Researcher: The target is a RING-type E3 ubiquitin transferase from Mesangiospermae, possibly just one domain of it.

Target sequence: MQEHAVTALLNLSIRDENKGNIVSSGAVPGIVHVLRTGSMEARENAAATLFSLSVVDEYKVTIGASGAIPPLVLLLNEGTQRGKKDAVTALFNLCIYLGNKGKAFRAGIVPTLMQLLTEPGGGMVDEALALLAILASHPEGRAAIGTAKAVPVLVEFIRLGSPRNKENAAAVLEHLCAGEQHHLSEAKELGIMEPLADLAQNGTDRGKRKAAQLLEQLSRFFEQQQEGSGTGTG

Starting nanobody, numbered sequentially like the target: QVQLQESGGGLVQAGGSLRLSCAASGNTLSTSGVGWYRQAPGKEREFVAAIILPITRDYADSVKGRFTISRDNAKNTVYLQMNSLKPEDTAVYYCASSSRGYWGQGTQVTVSS

This is the structural model for those sequences.
Amino acid sequence: MQEHAVTALLNLSIRDENKGNIVSSGAVPGIVHVLRTGSMEARENAAATLFSLSVVDEYKVTIGASGAIPPLVLLLNEGTQRGKKDAVTALFNLCIYLGNKGKAFRAGIVPTLMQLLTEPGGGMVDEALALLAILASHPEGRAAIGTAKAVPVLVEFIRLGSPRNKENAAAVLEHLCAGEQHHLSEAKELGIMEPLADLAQNGTDRGKRKAAQLLEQLSRFFEQQQEGSGTGTG
Amino acid sequence: QVQLQESGGGLVQAGGSLRLSCAASGNTLSTSGVGWYRQAPGKEREFVAAIILPITRDYADSVKGRFTISRDNAKNTVYLQMNSLKPEDTAVYYCASSSRGYWGQGTQVTVSS
Repeated sequence: MQEHAVTALLNLSIRDENKGNIVSSGAVPGIVHVLRTGSMEARENAAATLFSLSVVDEYKVTIGASGAIPPLVLLLNEGTQRGKKDAVTALFNLCIYLGNKGKAFRAGIVPTLMQLLTEPGGGMVDEALALLAILASHPEGRAAIGTAKAVPVLVEFIRLGSPRNKENAAAVLEHLCAGEQHHLSEAKELGIMEPLADLAQNGTDRGKRKAAQLLEQLSRFFEQQQEGSGTGTG
Repeated sequence: QVQLQESGGGLVQAGGSLRLSCAASGNTLSTSGVGWYRQAPGKEREFVAAIILPITRDYADSVKGRFTISRDNAKNTVYLQMNSLKPEDTAVYYCASSSRGYWGQGTQVTVSS
């Protein structure tokens, strides 16, 4: 019965005028319950419903407070391809709100996204990189991404990825390097200079900007390193 | 120096299939990523698909669900399986390793309507 109700709520949630009624009726906890305990199909419909509601900024707070984030991260691990896509899209919207980022970090979202970047199927790389880019703006996100040893993965996406994935990988790396300069040294040793120069000239508009920012950071970091070396402050 | 050799292009009717090959000298494909790119007459070169790191795949939106990139380490070769071909897939196709920026002559794919 609850599973049929979630399917009906999904269909209603598509229309903006119904989203407020769904939330104000107190349905979100029931949707989260189905997300935790339902059949895979019902859990995926619950995730799609939460994604639909999450486009409205004020509902991001309500959805996060109802405990949706841990079961969404679990579905991202164990769902079908469609369920993973619905979960990651819901998580992307929810994590625009700062208060939900902490909940996502505690639920293990960064290791999960890093696993998606390295899986054989590769079907979720666009979404995983986009979500990592918004999580990397937060110091806890940068620390988790650094711990996951993301820099080699990001460099390879900048080298060989689609234009969108190059853009998002560059955004993640730019955040990491702004926080911890040792990432610049690692990226240079991995051969980022040529791919980054190419991205600065030929990328999307955002990709060009992120590449230029990274090239500037690299230039300043290695100039400072040369000056410190040459002056010998001992 | 690593060289990549594209092959497998040809003329095919819309809806048909082709499989392109990217063969490398040595064992570089077992440790490197490889990308496929294409350039139609009068257009800029565009991304098609890539193997990122050992097993991760990336695809342009225009080819998702139709093209599949794969690797055969025993033959040191990367393949691009192209199904449900459309006239807009007509182009010269190139492969490139992450370790080099040089592009070969490519292989022509022509899809007739």

Modeller: All structures and binding effects here are computed, not measured.

Researcher: The first trial combines binder mutations Ala50Glu, Asp58Thr and Ser98Ala. On the target, Ala50 rests against Leu160, Asp58 hydrogen-bonds to Ser162 and Asn165, and Ser98 contacts Arg159 and Leu160.

Modeller: It scores far below the starting design, which remains the baseline. No reliable pose emerges. Placing a charge against leucine or losing the aspartate's bonds could each be costly.

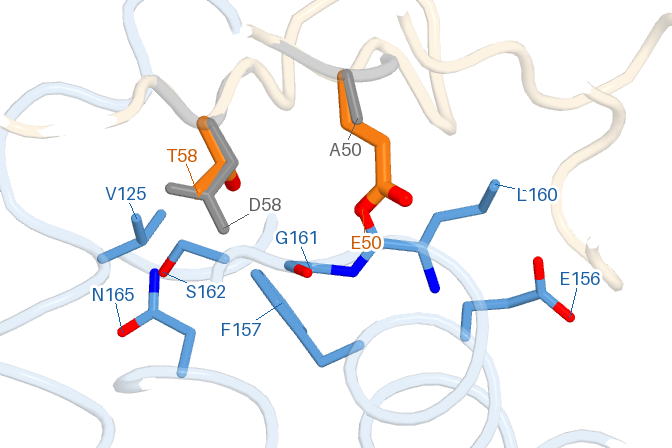
Asp58Thr and Ala50Glu overlaid on the starting pose near target Leu160, Ser162 and Asn165, with old side chains gray, new ones orange and target residues blue. Here and below, any dashes link polar atoms that lie close in one sampled model; the text follows the consensus of the predictions, so the two can differ.

Researcher: What about Ile55Ser, in CDR2? The isoleucine lies against target Pro120.

Modeller: That scores above the baseline and replaces it. Serine only grazes target Thr118 and Glu119. A polar residue may suit this edge of the interface better than a hydrophobic one.

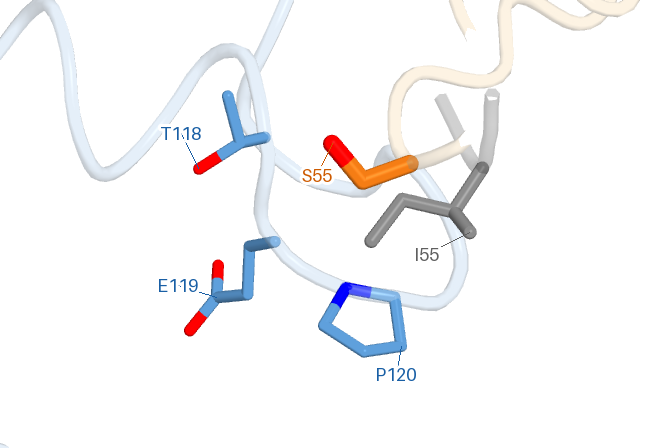
Ile55Ser beside target Thr118, Glu119 and Pro120.

Researcher: And Ser55Asp, changing that lightly touching serine?

Modeller: The two score about level, so serine stays. Aspartate finds no lasting partner. Binder Asp58 gains a bond to target Ser162, while binder Leu53 loses its packing. Position 55 seems to need no specific contact.

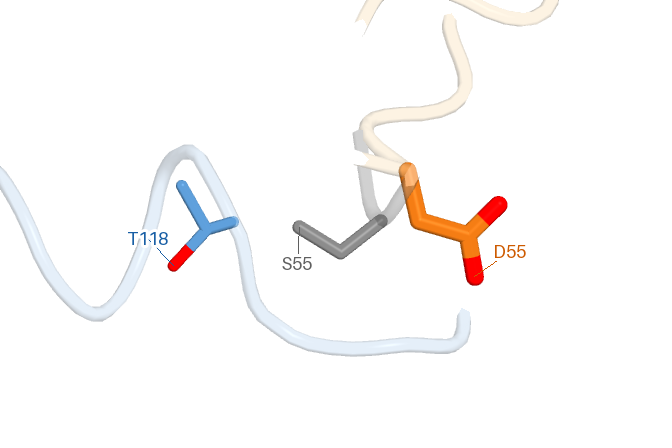
Ser55Asp near target Thr118.

Researcher: Next come Leu53Ile, Arg57Lys and Ser98Val. Leu53 packs against target Val153 and Glu156, Arg57 brushes Gly122 and Val125, and Ser98 brushes Arg159 and Leu160.

Modeller: Together they score far below the baseline, with no dependable pose. Isoleucine and valine branch close to the backbone and might crowd the loops, but no single mutation can be blamed.

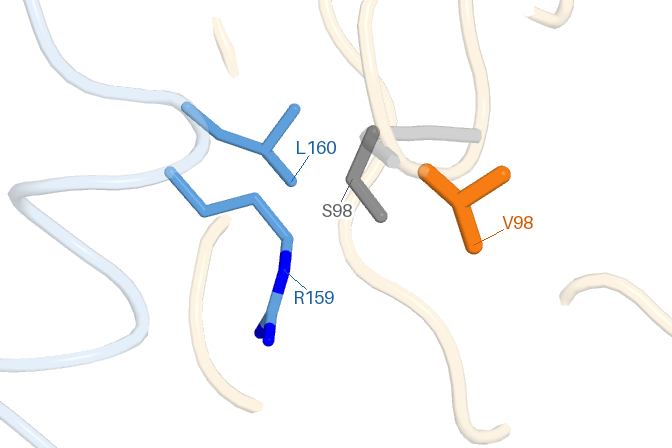
Ser98Val beside target Arg159 and Leu160.

Researcher: How does Thr56Ile fare? The threonine hydrogen-bonds to the backbone of target Leu117 and leans on Phe157.

Modeller: It scores far above the baseline and is carried forward. Isoleucine gives up the bond but packs against target Leu117, Thr118 and Phe157. This largely hydrophobic patch probably rewards nonpolar bulk more than a hydroxyl. Elsewhere, binder Tyr37 gains a bond to the target's Leu160 backbone, and binder Asp58 one to Ser162.

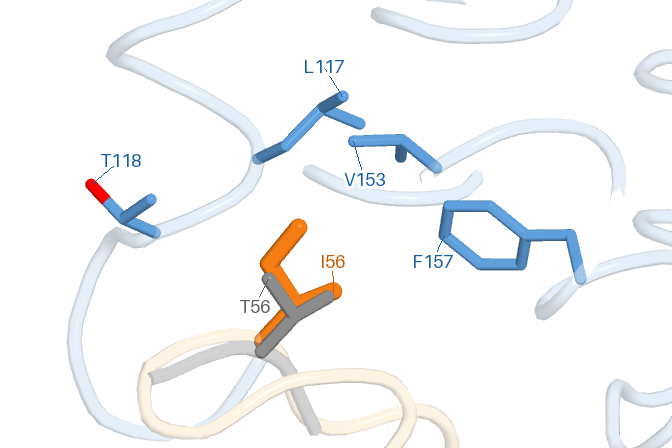
Thr56Ile among target Leu117, Thr118, Val153 and Phe157.

Researcher: Now Leu53Gly, Arg57Leu and Arg100Ser. Leu53 sits against target Val153, Arg57 skims Gly122 and Val125, and Arg100 in CDR3 just reaches Glu194 and Asp198.

Modeller: This variant scores above the baseline, and all three mutations are kept. Gly53 grazes target Glu156, Leu57 rests on Gly121, and Ser100 fits against Asp198. Binder Ser99 also gains a bond to the target's Arg159 backbone. Shedding long, loosely engaged arginines may let the loops settle closer, though the credit belongs to the set.

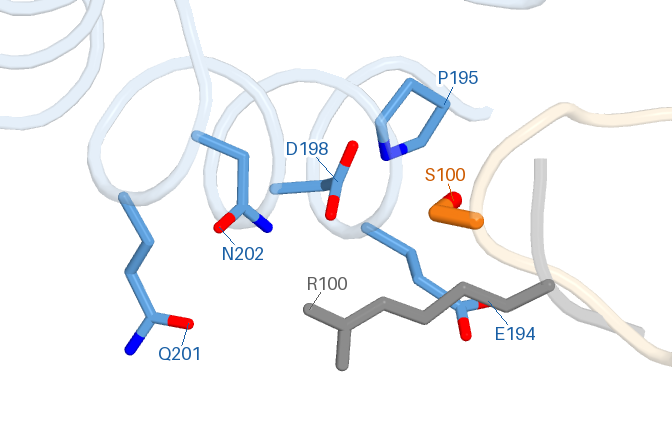
Arg100Ser near target Glu194, Pro195 and Asp198.

Researcher: What of Gly53Val, Ile56Thr and Gly101Pro? The glycines lightly touch target Glu156 and Glu194, respectively. Ile56 now nestles among Leu117, Thr118, Val125, Val153 and Phe157.

Modeller: The combination scores far below the baseline. Val53 packs on target Glu156, Thr56 regains its Leu117 bond but loses Thr118 and Val153, and Pro101 has no steady partner. Binder Ser98 gains a bond to Glu156, but binder Gly33 and Ser99 lose theirs to Glu156 and Arg159. Given the earlier result at 56, threonine is a plausible cause.

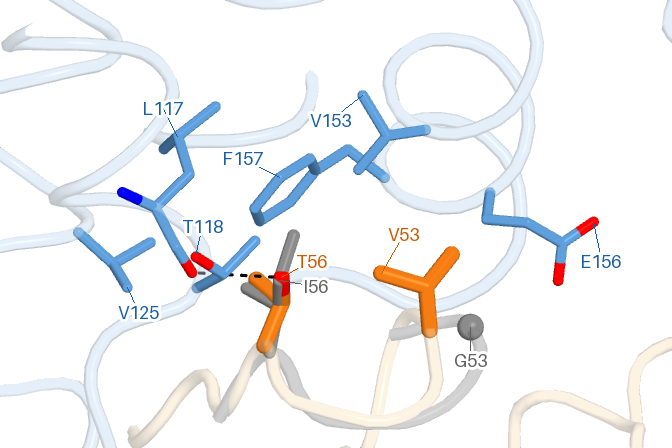
Ile56Thr and Gly53Val near target Leu117, Val153, Glu156 and Phe157.

Researcher: Take Gly33Phe, in CDR1. The glycine's backbone hydrogen-bonds to target Glu156.

Modeller: It scores far below the baseline and yields no convincing pose. A backbone bond requires close approach, which probably leaves no room for a ring.

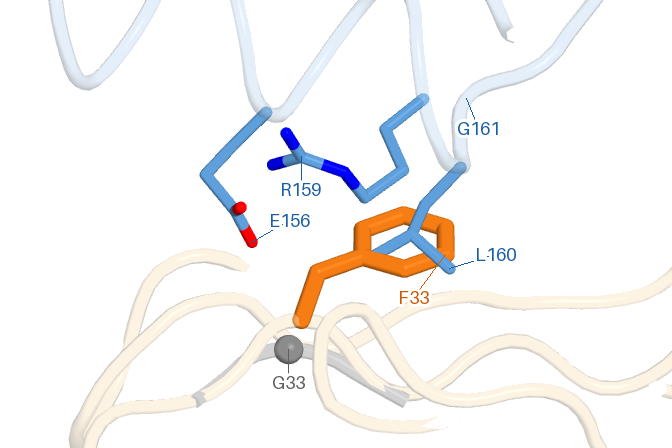
Gly33Phe overlaid on the baseline pose near target Glu156, Arg159 and Leu160.

Researcher: And Gly33Pro with Gly53Ala and Ile56His? Both glycines meet target Glu156, and Ile56 fills the patch around Phe157.

Modeller: Again the variant scores far below the baseline, without a trustworthy pose. Proline has no backbone NH to donate, and histidine brings polarity into a hydrophobic site. Either could contribute.

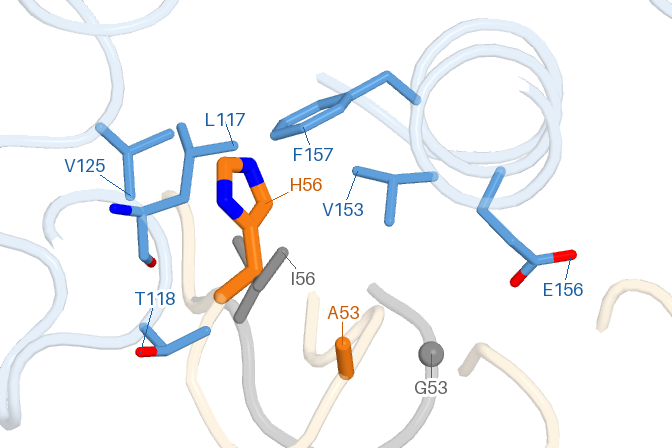
Ile56His and Gly53Ala overlaid on the baseline pose near target Leu117, Glu156 and Phe157.

Researcher: Then Gly35Phe, Ser97Thr and Ser100Arg. Gly35 skims target Leu160, Ser97 skims Arg159 and Leu160, and Ser100 lies against Asp198.

Modeller: These score far below the baseline, and the pose becomes uncertain. Earlier designs docked with Arg100, so crowding by Phe35 is a likelier explanation, though it isn't isolated.

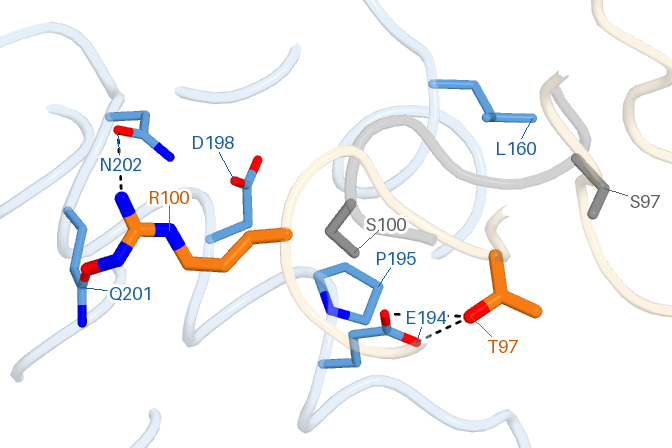
Ser100Arg and Ser97Thr with target Leu160, Glu194 and Asp198.

Researcher: What does Leu57Glu do? The leucine rests on target Gly121.

Modeller: It scores roughly even with the baseline, so leucine stays. Glutamate keeps that packing and hydrogen-bonds to the Gly121 backbone. Binder Ser98 gains a bond to target Glu156, but it and Ser99 lose contacts with Arg159. The gains and losses may cancel.

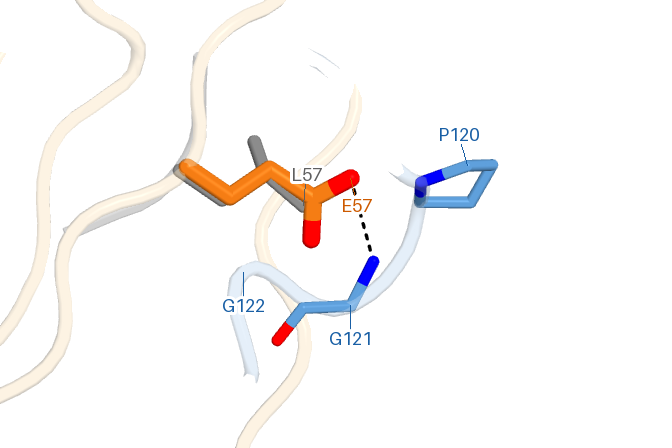
Leu57Glu beside target Pro120, Gly121 and Gly122.

Researcher: And Ser97Met, where serine only brushes target Arg159 and Leu160?

Modeller: There is no real change, and the baseline stands. Methionine brushes the same residues, so its extra length apparently adds nothing to the interface.

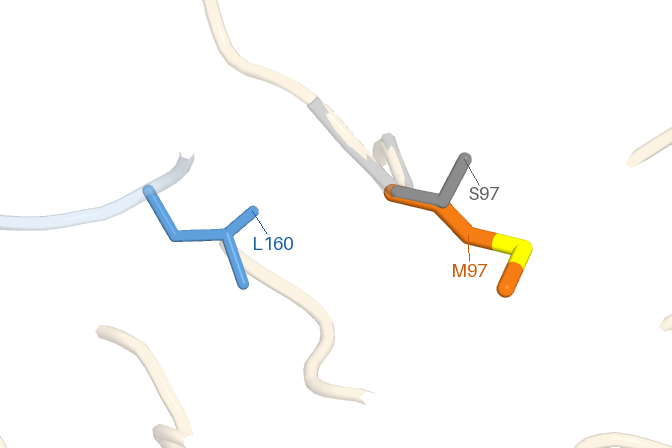
Ser97Met near target Leu160.

Researcher: Consider Asp58Trp. The aspartate hydrogen-bonds to target Ser162 and Asn165, but sits near the like-charged Asp126.

Modeller: Tryptophan scores far below the baseline, and no reliable pose is found. Any relief from repulsion seems outweighed by losing those bonds and forcing a large ring into a polar site.

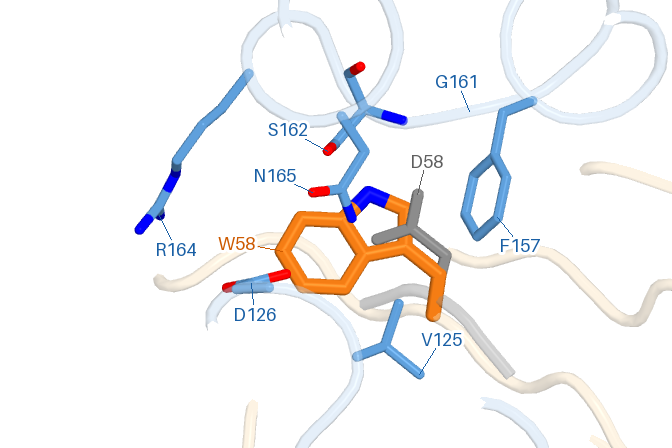
Asp58Trp overlaid on the baseline pose near target Asp126, Ser162 and Asn165.

Researcher: What about Ile56Thr alone? The isoleucine spans target Leu117, Thr118, Val125, Val153 and Phe157.

Modeller: By itself it scores far below the baseline. Threonine bonds to the Leu117 backbone but packs only against Leu117 and Phe157. Binder Ser98 again gains its Glu156 bond, while the backbone bonds of binder Gly33 and Ser99 disappear. Filling this patch may help seat the other loops too.

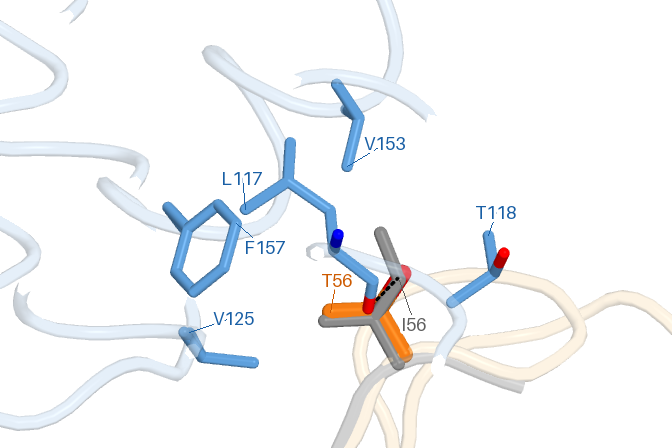
Ile56Thr among target Leu117, Thr118, Val125, Val153 and Phe157.

Researcher: Now Leu57Ala, Ser98Arg and Gly101Arg. On the target, Leu57 contacts Gly121, Ser98 lies against Arg159, and Gly101 grazes Glu194.

Modeller: The set scores far below the baseline, with no credible pose. Arg98 would bring bulk and positive charge up against target Arg159, but the other mutations may share the blame.

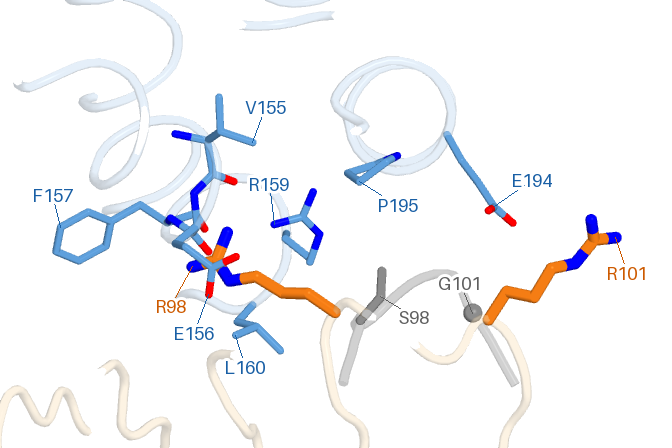
Ser98Arg and Gly101Arg overlaid on the baseline pose near target Arg159 and Glu194.

Researcher: How about Tyr59Asn? The tyrosine hardly reaches target Gly121.

Modeller: It scores far below the baseline and has no dependable pose. So faint a contact doesn't explain that. The ring may support the nanobody's own structure around CDR2.

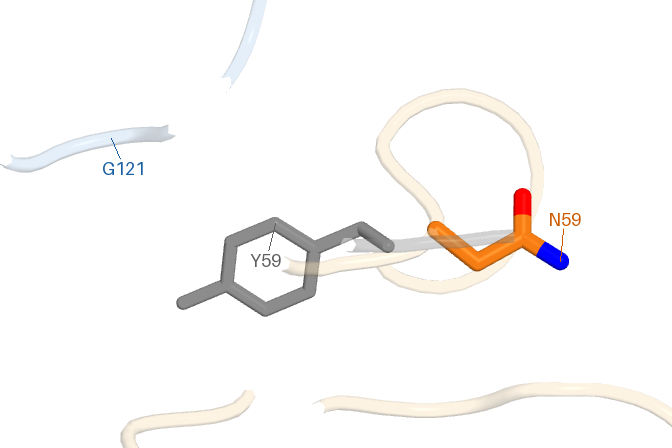
Tyr59Asn overlaid on the baseline pose near target Gly121.

Researcher: And Asp58Tyr, replacing the aspartate bonded to target Ser162 and Asn165?

Modeller: Tyrosine also scores far below the baseline, with no convincing pose. Its hydroxyl can hydrogen-bond, but probably reaches too far to stand in for the compact carboxylate.

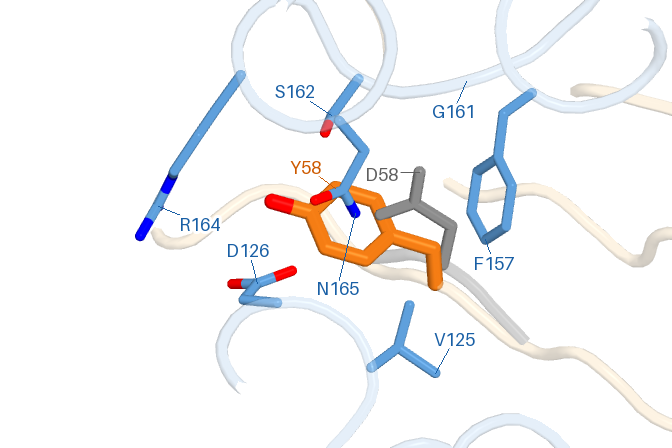
Asp58Tyr overlaid on the baseline pose near target Asp126, Ser162 and Asn165.

Researcher: Which design is best overall?

Modeller: The one carrying Leu53Gly, Ile55Ser, Thr56Ile, Arg57Leu and Arg100Ser. It scores far above the start, and its interface is predicted with confidence.

Final sequence: QVQLQESGGGLVQAGGSLRLSCAASGNTLSTSGVGWYRQAPGKEREFVAAIIGPSILDYADSVKGRFTISRDNAKNTVYLQMNSLKPEDTAVYYCASSSSGYWGQGTQVTVSS

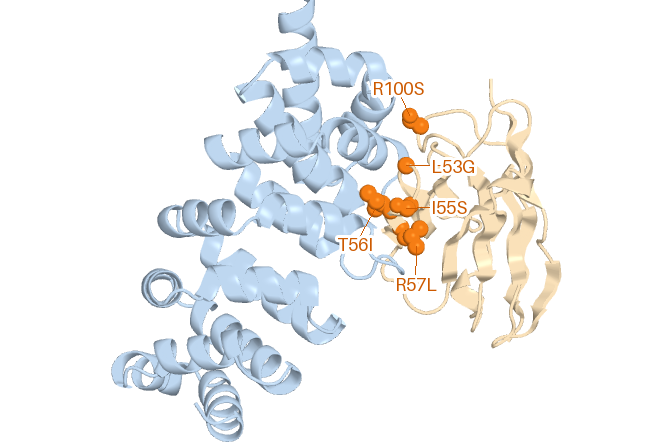
The final complex, with the target pale blue, the binder pale orange and side chains that differ from the start as orange spheres.

Researcher: So what does this target want from a binder?

Modeller: The predictions favor a hydrophobic side chain, isoleucine here, at binder position 56, filling the patch around target Leu117, Val153 and Phe157. They also favor Asp58 for bonding to target Ser162 and Asn165, Gly33 for approaching Glu156, and Tyr59 for less clear reasons. Small CDR3 serines at 98 to 100 fit along target Arg159, Lys166 and Asp198.

Binder Tyr37, Phe47, Ala50 and Ile52 cover the target's Glu156 to Pro163 stretch, and binder Lys64 forms a salt bridge with target Asp126, though none of these is tested alone. Position 55 prefers serine or aspartate to isoleucine, 57 accepts leucine or glutamate, and 97 accepts serine or methionine.

The predictions argue against threonine at 56, aromatic rings at 33 or 58, and asparagine at 59. Less certainly, they discourage bulk or charge at 35, 50 and 98, close to target Arg159 and Leu160.